Design review of a minibinder against a Pseudomonas AlpA family phage regulatory protein

The target was an AlpA family phage regulatory protein from Pseudomonas, with this sequence: MNHSTNAPIVFLALPEVKRRTGMGTTYIYTEMNAGRFPKAVRVGKRATRWIEAEVDHWCQQRIDASRPMEPEEQAA

The starting design was an 88-residue minibinder: MSRSERIFNGVIRRIEDNNMTLDQALELIKSVLEKMSPEERRELKAFLKRELKRLEAQADFFAEENDLRLFVIHAMIQMLTEMEAANQ

Here is the predicted structure of the unmutated complex.
Amino acid sequence: MNHSTNAPIVFLALPEVKRRTGMGTTYIYTEMNAGRFPKAVRVGKRATRWIEAEVDHWCQQRIDASRPMEPEEQAA
Amino acid sequence: MSRSERIFNGVIRRIEDNNMTLDQALELIKSVLEKMSPEERRELKAFLKRELKRLEAQADFFAEENDLRLFVIHAMIQMLTEMEAANQ
């Protein structure tokens, strides 16, 4: 069976990061450089990419932060 | 070529020529900005915002050759903004 359950590392270019996060270019870079979004890696002389698993994890963290388990968090 | 543009292009060239990681690039950027006067920093920030708008308007905005320029622009704007806040 050659269709593996092991996920390969997937690199995302900026357009794909935008599509997955719904964020604009400036917001992505601002949050990345402030340490609040996954840091890109250089994959060539000028090319930078994001790691899919890291972006997906960040998205889940943002979902959790935006949907507190109870309303009292929003009131405080 | 303005002084701001010269500084910006010089940083890009140094990152490329030395094959810097993005962490190394951030350290270089910080050191360059720390040596600038407040007036030079304000002028550079204005240049960077204009350059970003120019790049965003280009059909080839997402070409791989623009990736480093976009990184440096956003890193510089962020650091300059933080430096302004620290001096207020």

All structures and binding outcomes below were predicted by computation, and none was measured.

The first variant made E64V in helix 4 of the binder, where Glu64 had lain against the target's Ala47 and Arg49 and formed a salt bridge with the arginine. Incorporating it was predicted to reduce affinity sharply, so the starting design remained the reference. The complex could not be modelled reliably, but valine is probably a poor partner for Arg49, being short and uncharged.

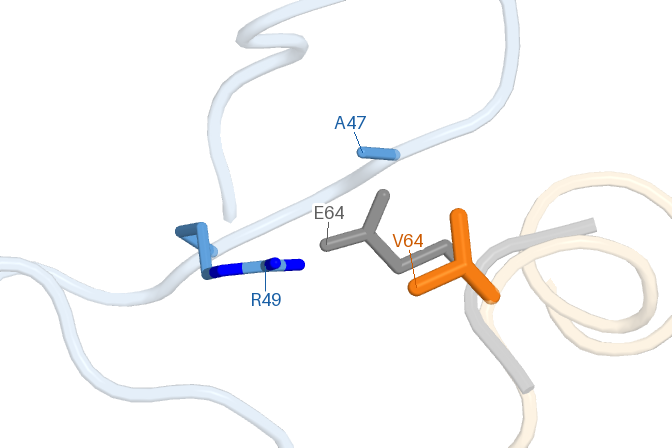
E64V is laid onto the earlier design's pose beside target Ala47 and Arg49, with the old side chain gray, the new one orange and target residues blue. These views use one predicted model apiece and draw its polar contacts as dashes; the description keeps to bonds found in a majority of the models.

L70Y replaced a helix 4 leucine that had rested on the target's Tyr29. As a result, computed affinity fell steeply, and the substitution was dropped. No dependable pose emerged, though the larger, rigid ring may not have fitted the space the leucine occupied.

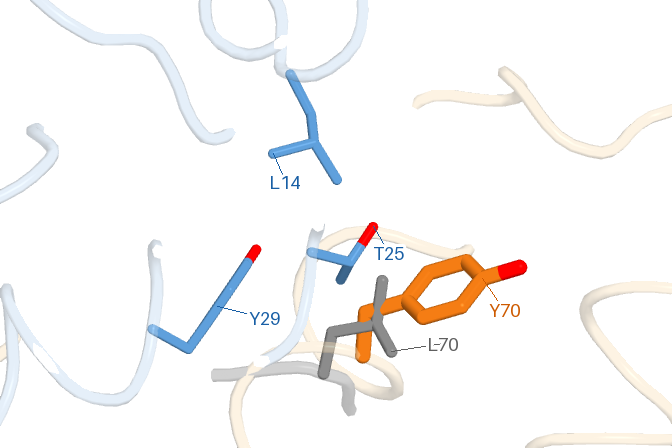
L70Y is shown with target Leu14, Thr25 and Tyr29.

Q78F+L80I changed two helix 4 positions. Gln78 had only grazed the target's Thr30 and Ala34, and Leu80 had made no consistent contact. With this pair, the models suggested, the binder might well bind far more avidly, and the variant became the reference. Phe78 packed against target Asn33 and Ala34, while Ile80 stayed off the interface. Elsewhere, binder Glu16 lost its salt bridge to target Arg46, and binder Leu22 its contact with Thr48. An aromatic ring covering the target's helix was the likelier cause of the gain, although this variant alone could not separate the substitutions.

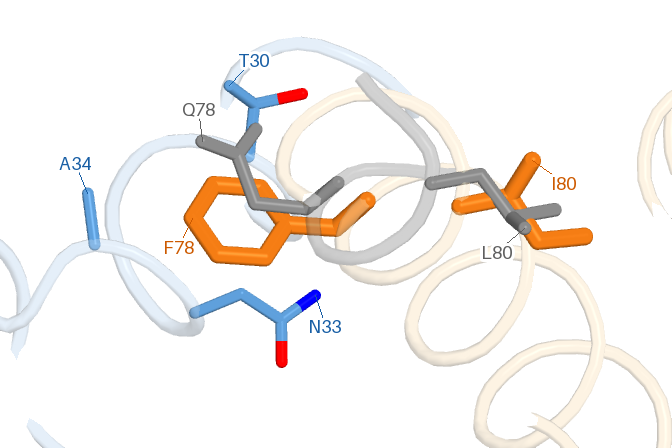
Q78F+L80I is shown with target Thr30, Asn33 and Ala34.

I15A+L22G shortened two binder side chains. Ile15, in helix 1, had made a backbone hydrogen bond with the target's Arg42, and Leu22, in helix 2, had nestled against Ala40, Val41 and Arg42. With both in place, the binder was predicted to underperform the reference badly, and its position on the target was uncertain. Glycine removes a hydrophobic contact and tends to loosen a helix, while alanine might have weakened the binder's own packing. Either could have been responsible.

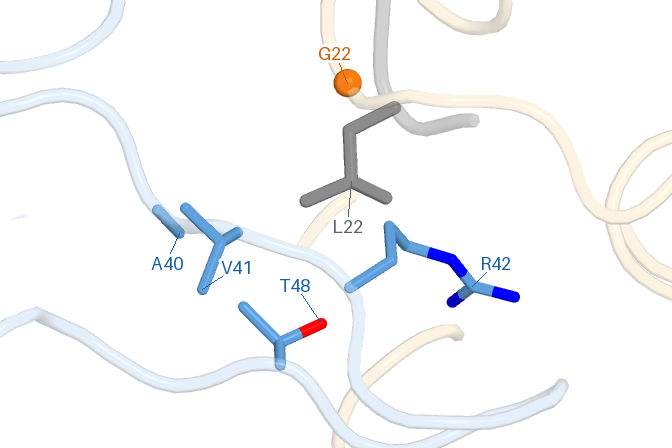
L22G is shown with target Ala40, Val41, Arg42 and Thr48.

F78D exchanged the binder's ring on target Asn33 and Ala34 for an aspartate. Incorporating it was expected to reduce affinity greatly, and it was set aside. There was no trustworthy pose to inspect, but a short, charged group would presumably cover little of this uncharged patch and be costly to pull out of water.

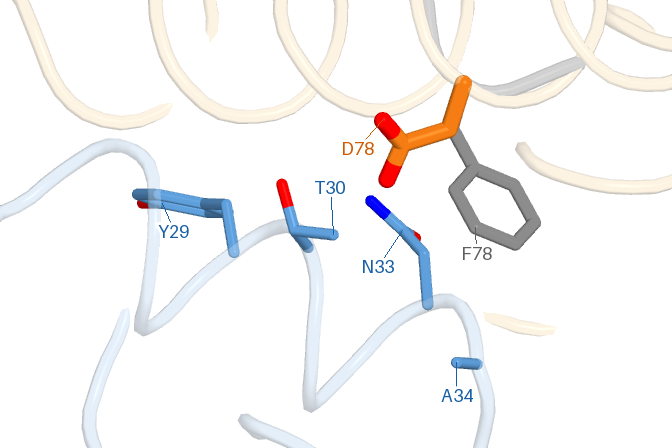
F78D is laid onto the earlier design's pose near target Tyr29, Thr30, Asn33 and Ala34.

L52P+F71L altered the binder's Leu52 in helix 3, which had brushed target Thr26, and Phe71 in helix 4, which had packed against target Tyr29 and Met32. As a result, predicted affinity dropped heavily, and neither was kept. The binding mode was unresolved. Proline could have broken helix 3, and leucine could have filled the aromatic site poorly, so the loss could not be assigned to either alone.

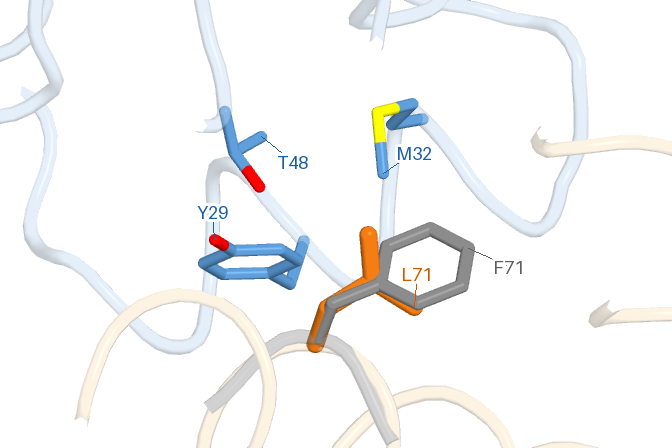
F71L is laid onto the earlier design's pose near target Tyr29, Met32 and Thr48.

L26N put a polar residue into binder helix 2, where Leu26 had made only glancing contact with the target's Asn33. With it, the modelled binder appeared to bind more avidly, and this variant became the reference. Asn26 had no persistent contact with the target, so the interface offered no explanation for the gain.

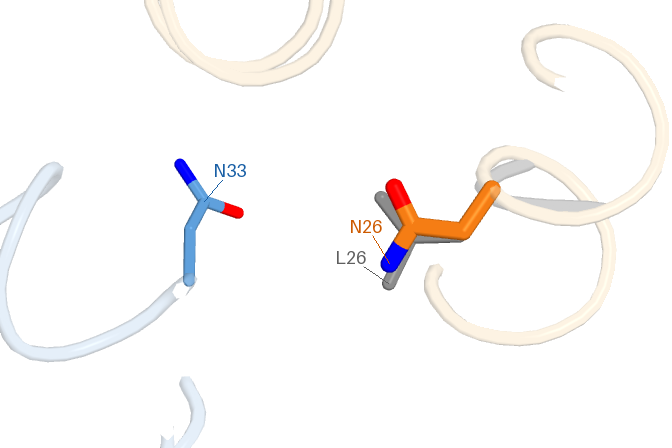
L26N is shown with target Asn33.

F78Q restored the binder's original glutamine in place of the ring on target Asn33 and Ala34. With it in place, the binder fell far short of the reference in the predictions. Gln78 merely skimmed target Thr30 and Asn33, and binder Leu22 lost contact with Val41. Because Ile80 was still present, this reversal suggested that Phe78 had supplied much of the earlier gain from Q78F+L80I.

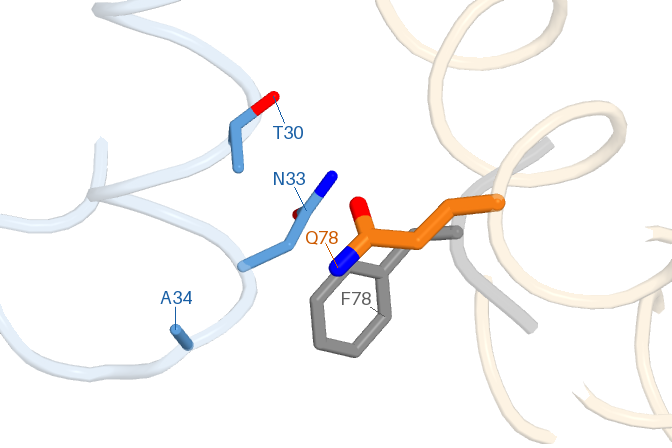
F78Q is shown with target Thr30, Asn33 and Ala34.

D67P+F78H changed two contacts on binder helix 4. Asp67 had packed against the target's Ala47 and Thr48, hydrogen-bonded to the Thr48 backbone and formed a salt bridge with Arg49, while Phe78 had covered Asn33 and Ala34. Incorporating the pair was predicted to cut affinity severely, and it was discarded. No credible pose was obtained. Proline cannot make aspartate's polar bonds and may have distorted the helix, so the variant said little about histidine itself.

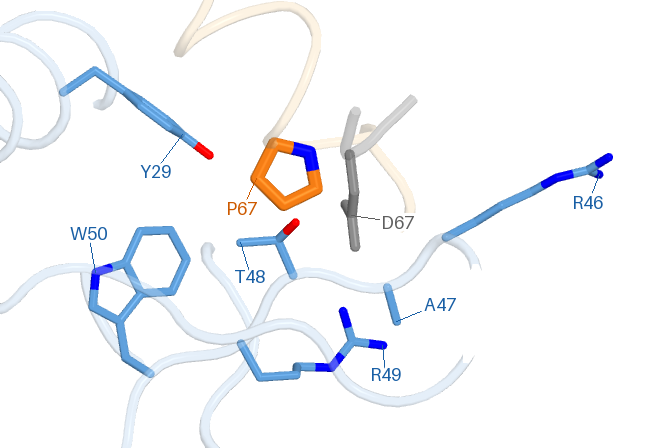
D67P is shown with target Tyr29, Arg46, Ala47, Thr48, Arg49 and Trp50.

F78V put a small, branched hydrophobic residue where the binder's ring had met target Asn33 and Ala34. As a result, computed affinity decreased greatly, and Phe78 stayed. Val78 packed against target Thr30 instead, and binder Leu22 traded contact with Val41 for Thr48. Hydrophobicity alone seemed insufficient, probably because valine could not reach as far as the ring.

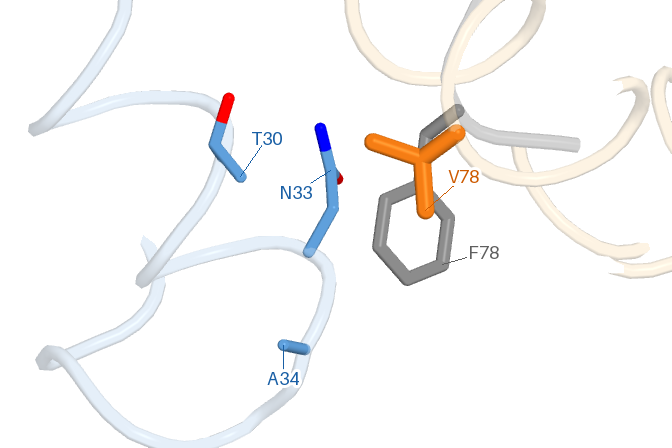
F78V is shown with target Thr30, Asn33 and Ala34.

K53E+F78D combined a charge reversal at the binder's Lys53, a helix 3 residue with no regular target contact, with replacement of the ring on target Asn33 and Ala34. With these, the binder was expected to bind far less avidly, and the reference stood. Glu53 remained off the interface, and Asp78 hydrogen-bonded to target Asn33. Binder Glu16 regained its salt bridge with Arg46, and binder Leu22 its contact with Thr48. Given the earlier result for F78D alone, these contacts probably could not make up for the missing ring.

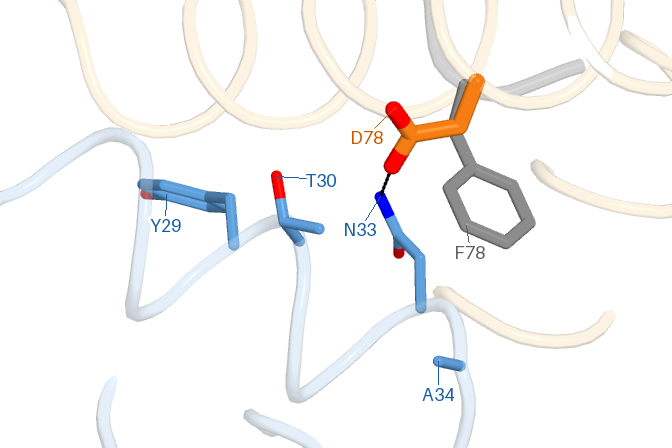
F78D is shown with target Tyr29, Thr30, Asn33 and Ala34.

F78I replaced the same binder ring on target Asn33 and Ala34 with isoleucine. With it in place, the binder was predicted to underperform the reference, plainly but less severely than with valine. Ile78 also settled on target Thr30. Binder Glu16 picked up target Lys45 and the Arg46 salt bridge, and binder Leu22 again swapped Val41 for Thr48. The extra carbon may have helped, but it did not reproduce the ring's coverage.

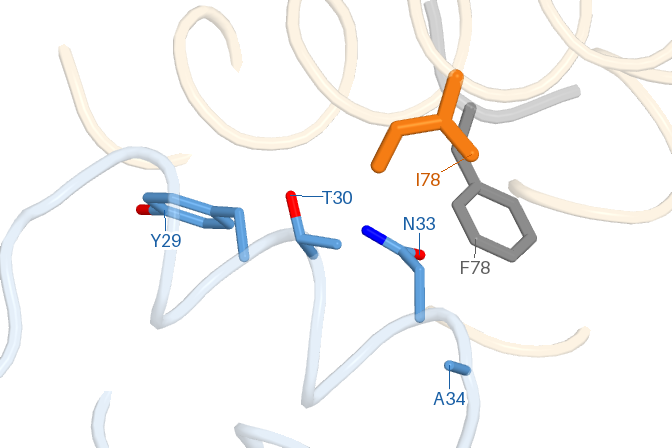
F78I is shown with target Tyr29, Thr30, Asn33 and Ala34.

F62M changed a binder loop residue that had leaned on the target's Leu14, Pro15 and Lys18. Incorporating it was predicted to leave affinity essentially unaltered, and it was not adopted. Met62 made no lasting target contact, while binder Glu16 gained contact with target Lys45 and a salt bridge to Arg46. Either the Phe62 contacts contributed little, or those gains offset their loss.

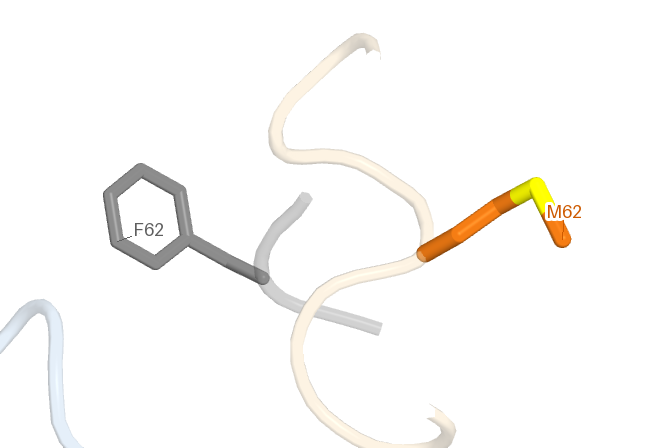
F62M is shown with the old binder laid onto the new pose and no target residue close enough to draw.

M20D introduced a charge at a binder loop position whose backbone had hydrogen-bonded to the target's Arg42. Predicted affinity held as a result, and the reference kept Met20. Asp20 made the same hydrogen bond and added no salt bridge. A contact made through the backbone was probably fairly indifferent to the side chain.

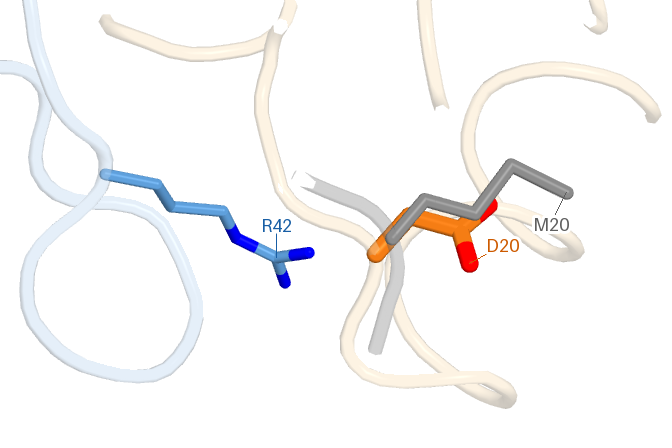
M20D is shown with target Arg42.

D67Y placed a large ring where the binder's Asp67 had engaged target Ala47, the Thr48 backbone and Arg49. With it, the binder was modelled as binding much less avidly, and it was rejected. Tyr67 lost those contacts and lay against target Leu14, while binder His74 lost its hydrogen bond to Thr26. The ring was probably too bulky for a site that suited a compact hydrogen-bonding group.

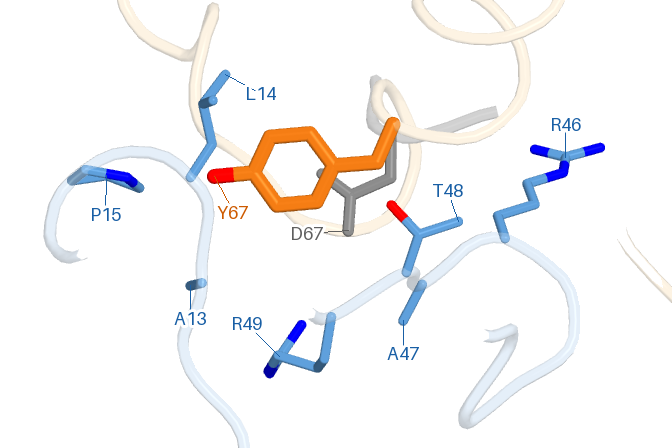
D67Y is shown with target Ala13, Leu14, Pro15, Arg46, Ala47, Thr48 and Arg49.

F78Y added a hydroxyl to the binder's ring on target Asn33 and Ala34. With it in place, the binder roughly matched the reference in the predictions, and Phe78 was retained. Tyr78 packed against the same residues. This supported the inference that the site favored a broad aromatic face, with the hydroxyl making little difference.

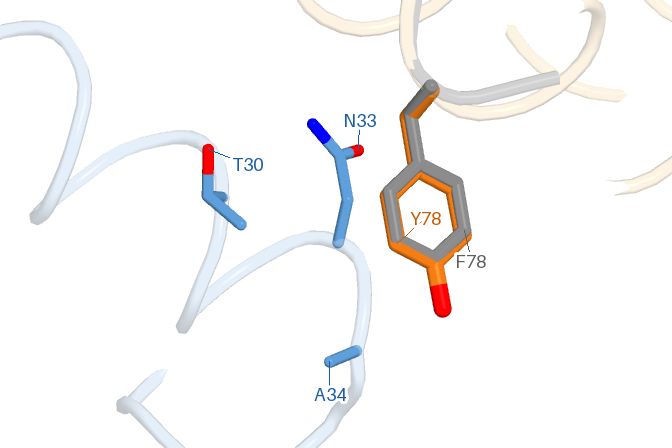
F78Y is shown with target Thr30, Asn33 and Ala34.

F8L changed a residue in binder helix 1 that had made no sustained contact with the target. Incorporating it was predicted to boost affinity, and the variant became the reference. Leu8 also stayed clear of the target. However, binder Glu16 gained contact with target Lys45 and a salt bridge to Arg46, binder Leu22 reached Thr48, and binder His74 lost its hydrogen bond to Thr26. Repacking within the binder may have improved its fit, but the same added contacts had appeared in weaker variants and did not fully explain the gain.

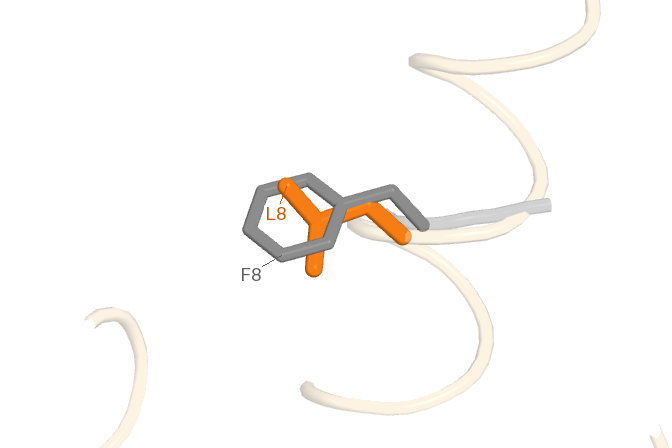
F8L is shown with no target residue close enough to draw.

D67N removed the charge from the binder aspartate that had packed against target Ala47 and Thr48, bonded to the Thr48 backbone and paired with Arg49. As a result, computed affinity stayed about level, and Asp67 was kept. Asn67 preserved the packing and the backbone bond, and a hydrogen bond to Arg49 replaced the salt bridge. Shape and hydrogen bonding therefore seemed to matter more here than charge.

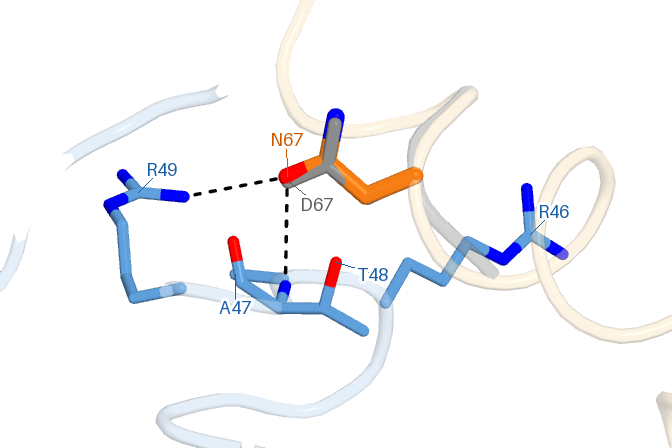
D67N is shown with target Arg46, Ala47, Thr48 and Arg49.

The best design carried F8L+L26N+Q78F+L80I. It was predicted to bind far better than the starting design, through a confidently modelled interface, and had this sequence: MSRSERILNGVIRRIEDNNMTLDQANELIKSVLEKMSPEERRELKAFLKRELKRLEAQADFFAEENDLRLFVIHAMIFMITEMEAANQ

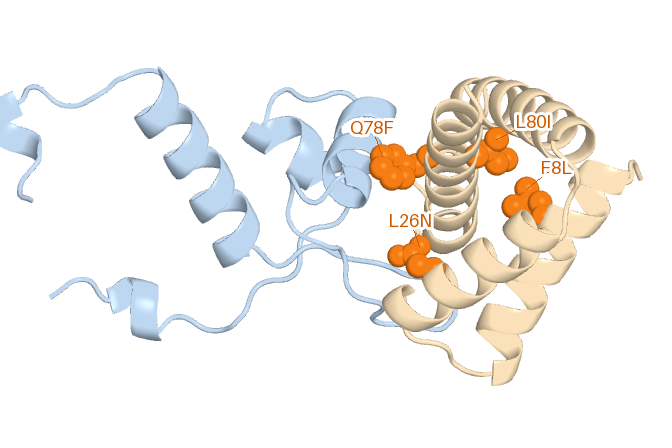
The whole final complex is shown with the target pale blue, the binder pale orange and the side chains that differ from the start as orange spheres.

The predictions favored an interface carried mainly by binder helix 4. Position 78 called for phenylalanine or tyrosine against target Asn33 and Ala34, and valine, isoleucine, glutamine and aspartate all fared worse. Position 67 suited a compact aspartate or asparagine that could bond to the target's Thr48 backbone and Arg49. Glutamate was favored over valine at 64, beside Arg49, and leucine over tyrosine at 70. Binder Phe71 on target Tyr29 and Met32, and binder Leu22 on the target loop from Ala40 to Arg42, also looked worth keeping, although each was changed only alongside another residue.

Binder positions 20 and 62 each tolerated a substitution, and the models preferred Leu8 and Asn26 for reasons that direct contacts did not reveal. They argued against losing the ring at 78 or adding bulk at 67 and 70, and, more tentatively, against putting proline or glycine into the binder's helices.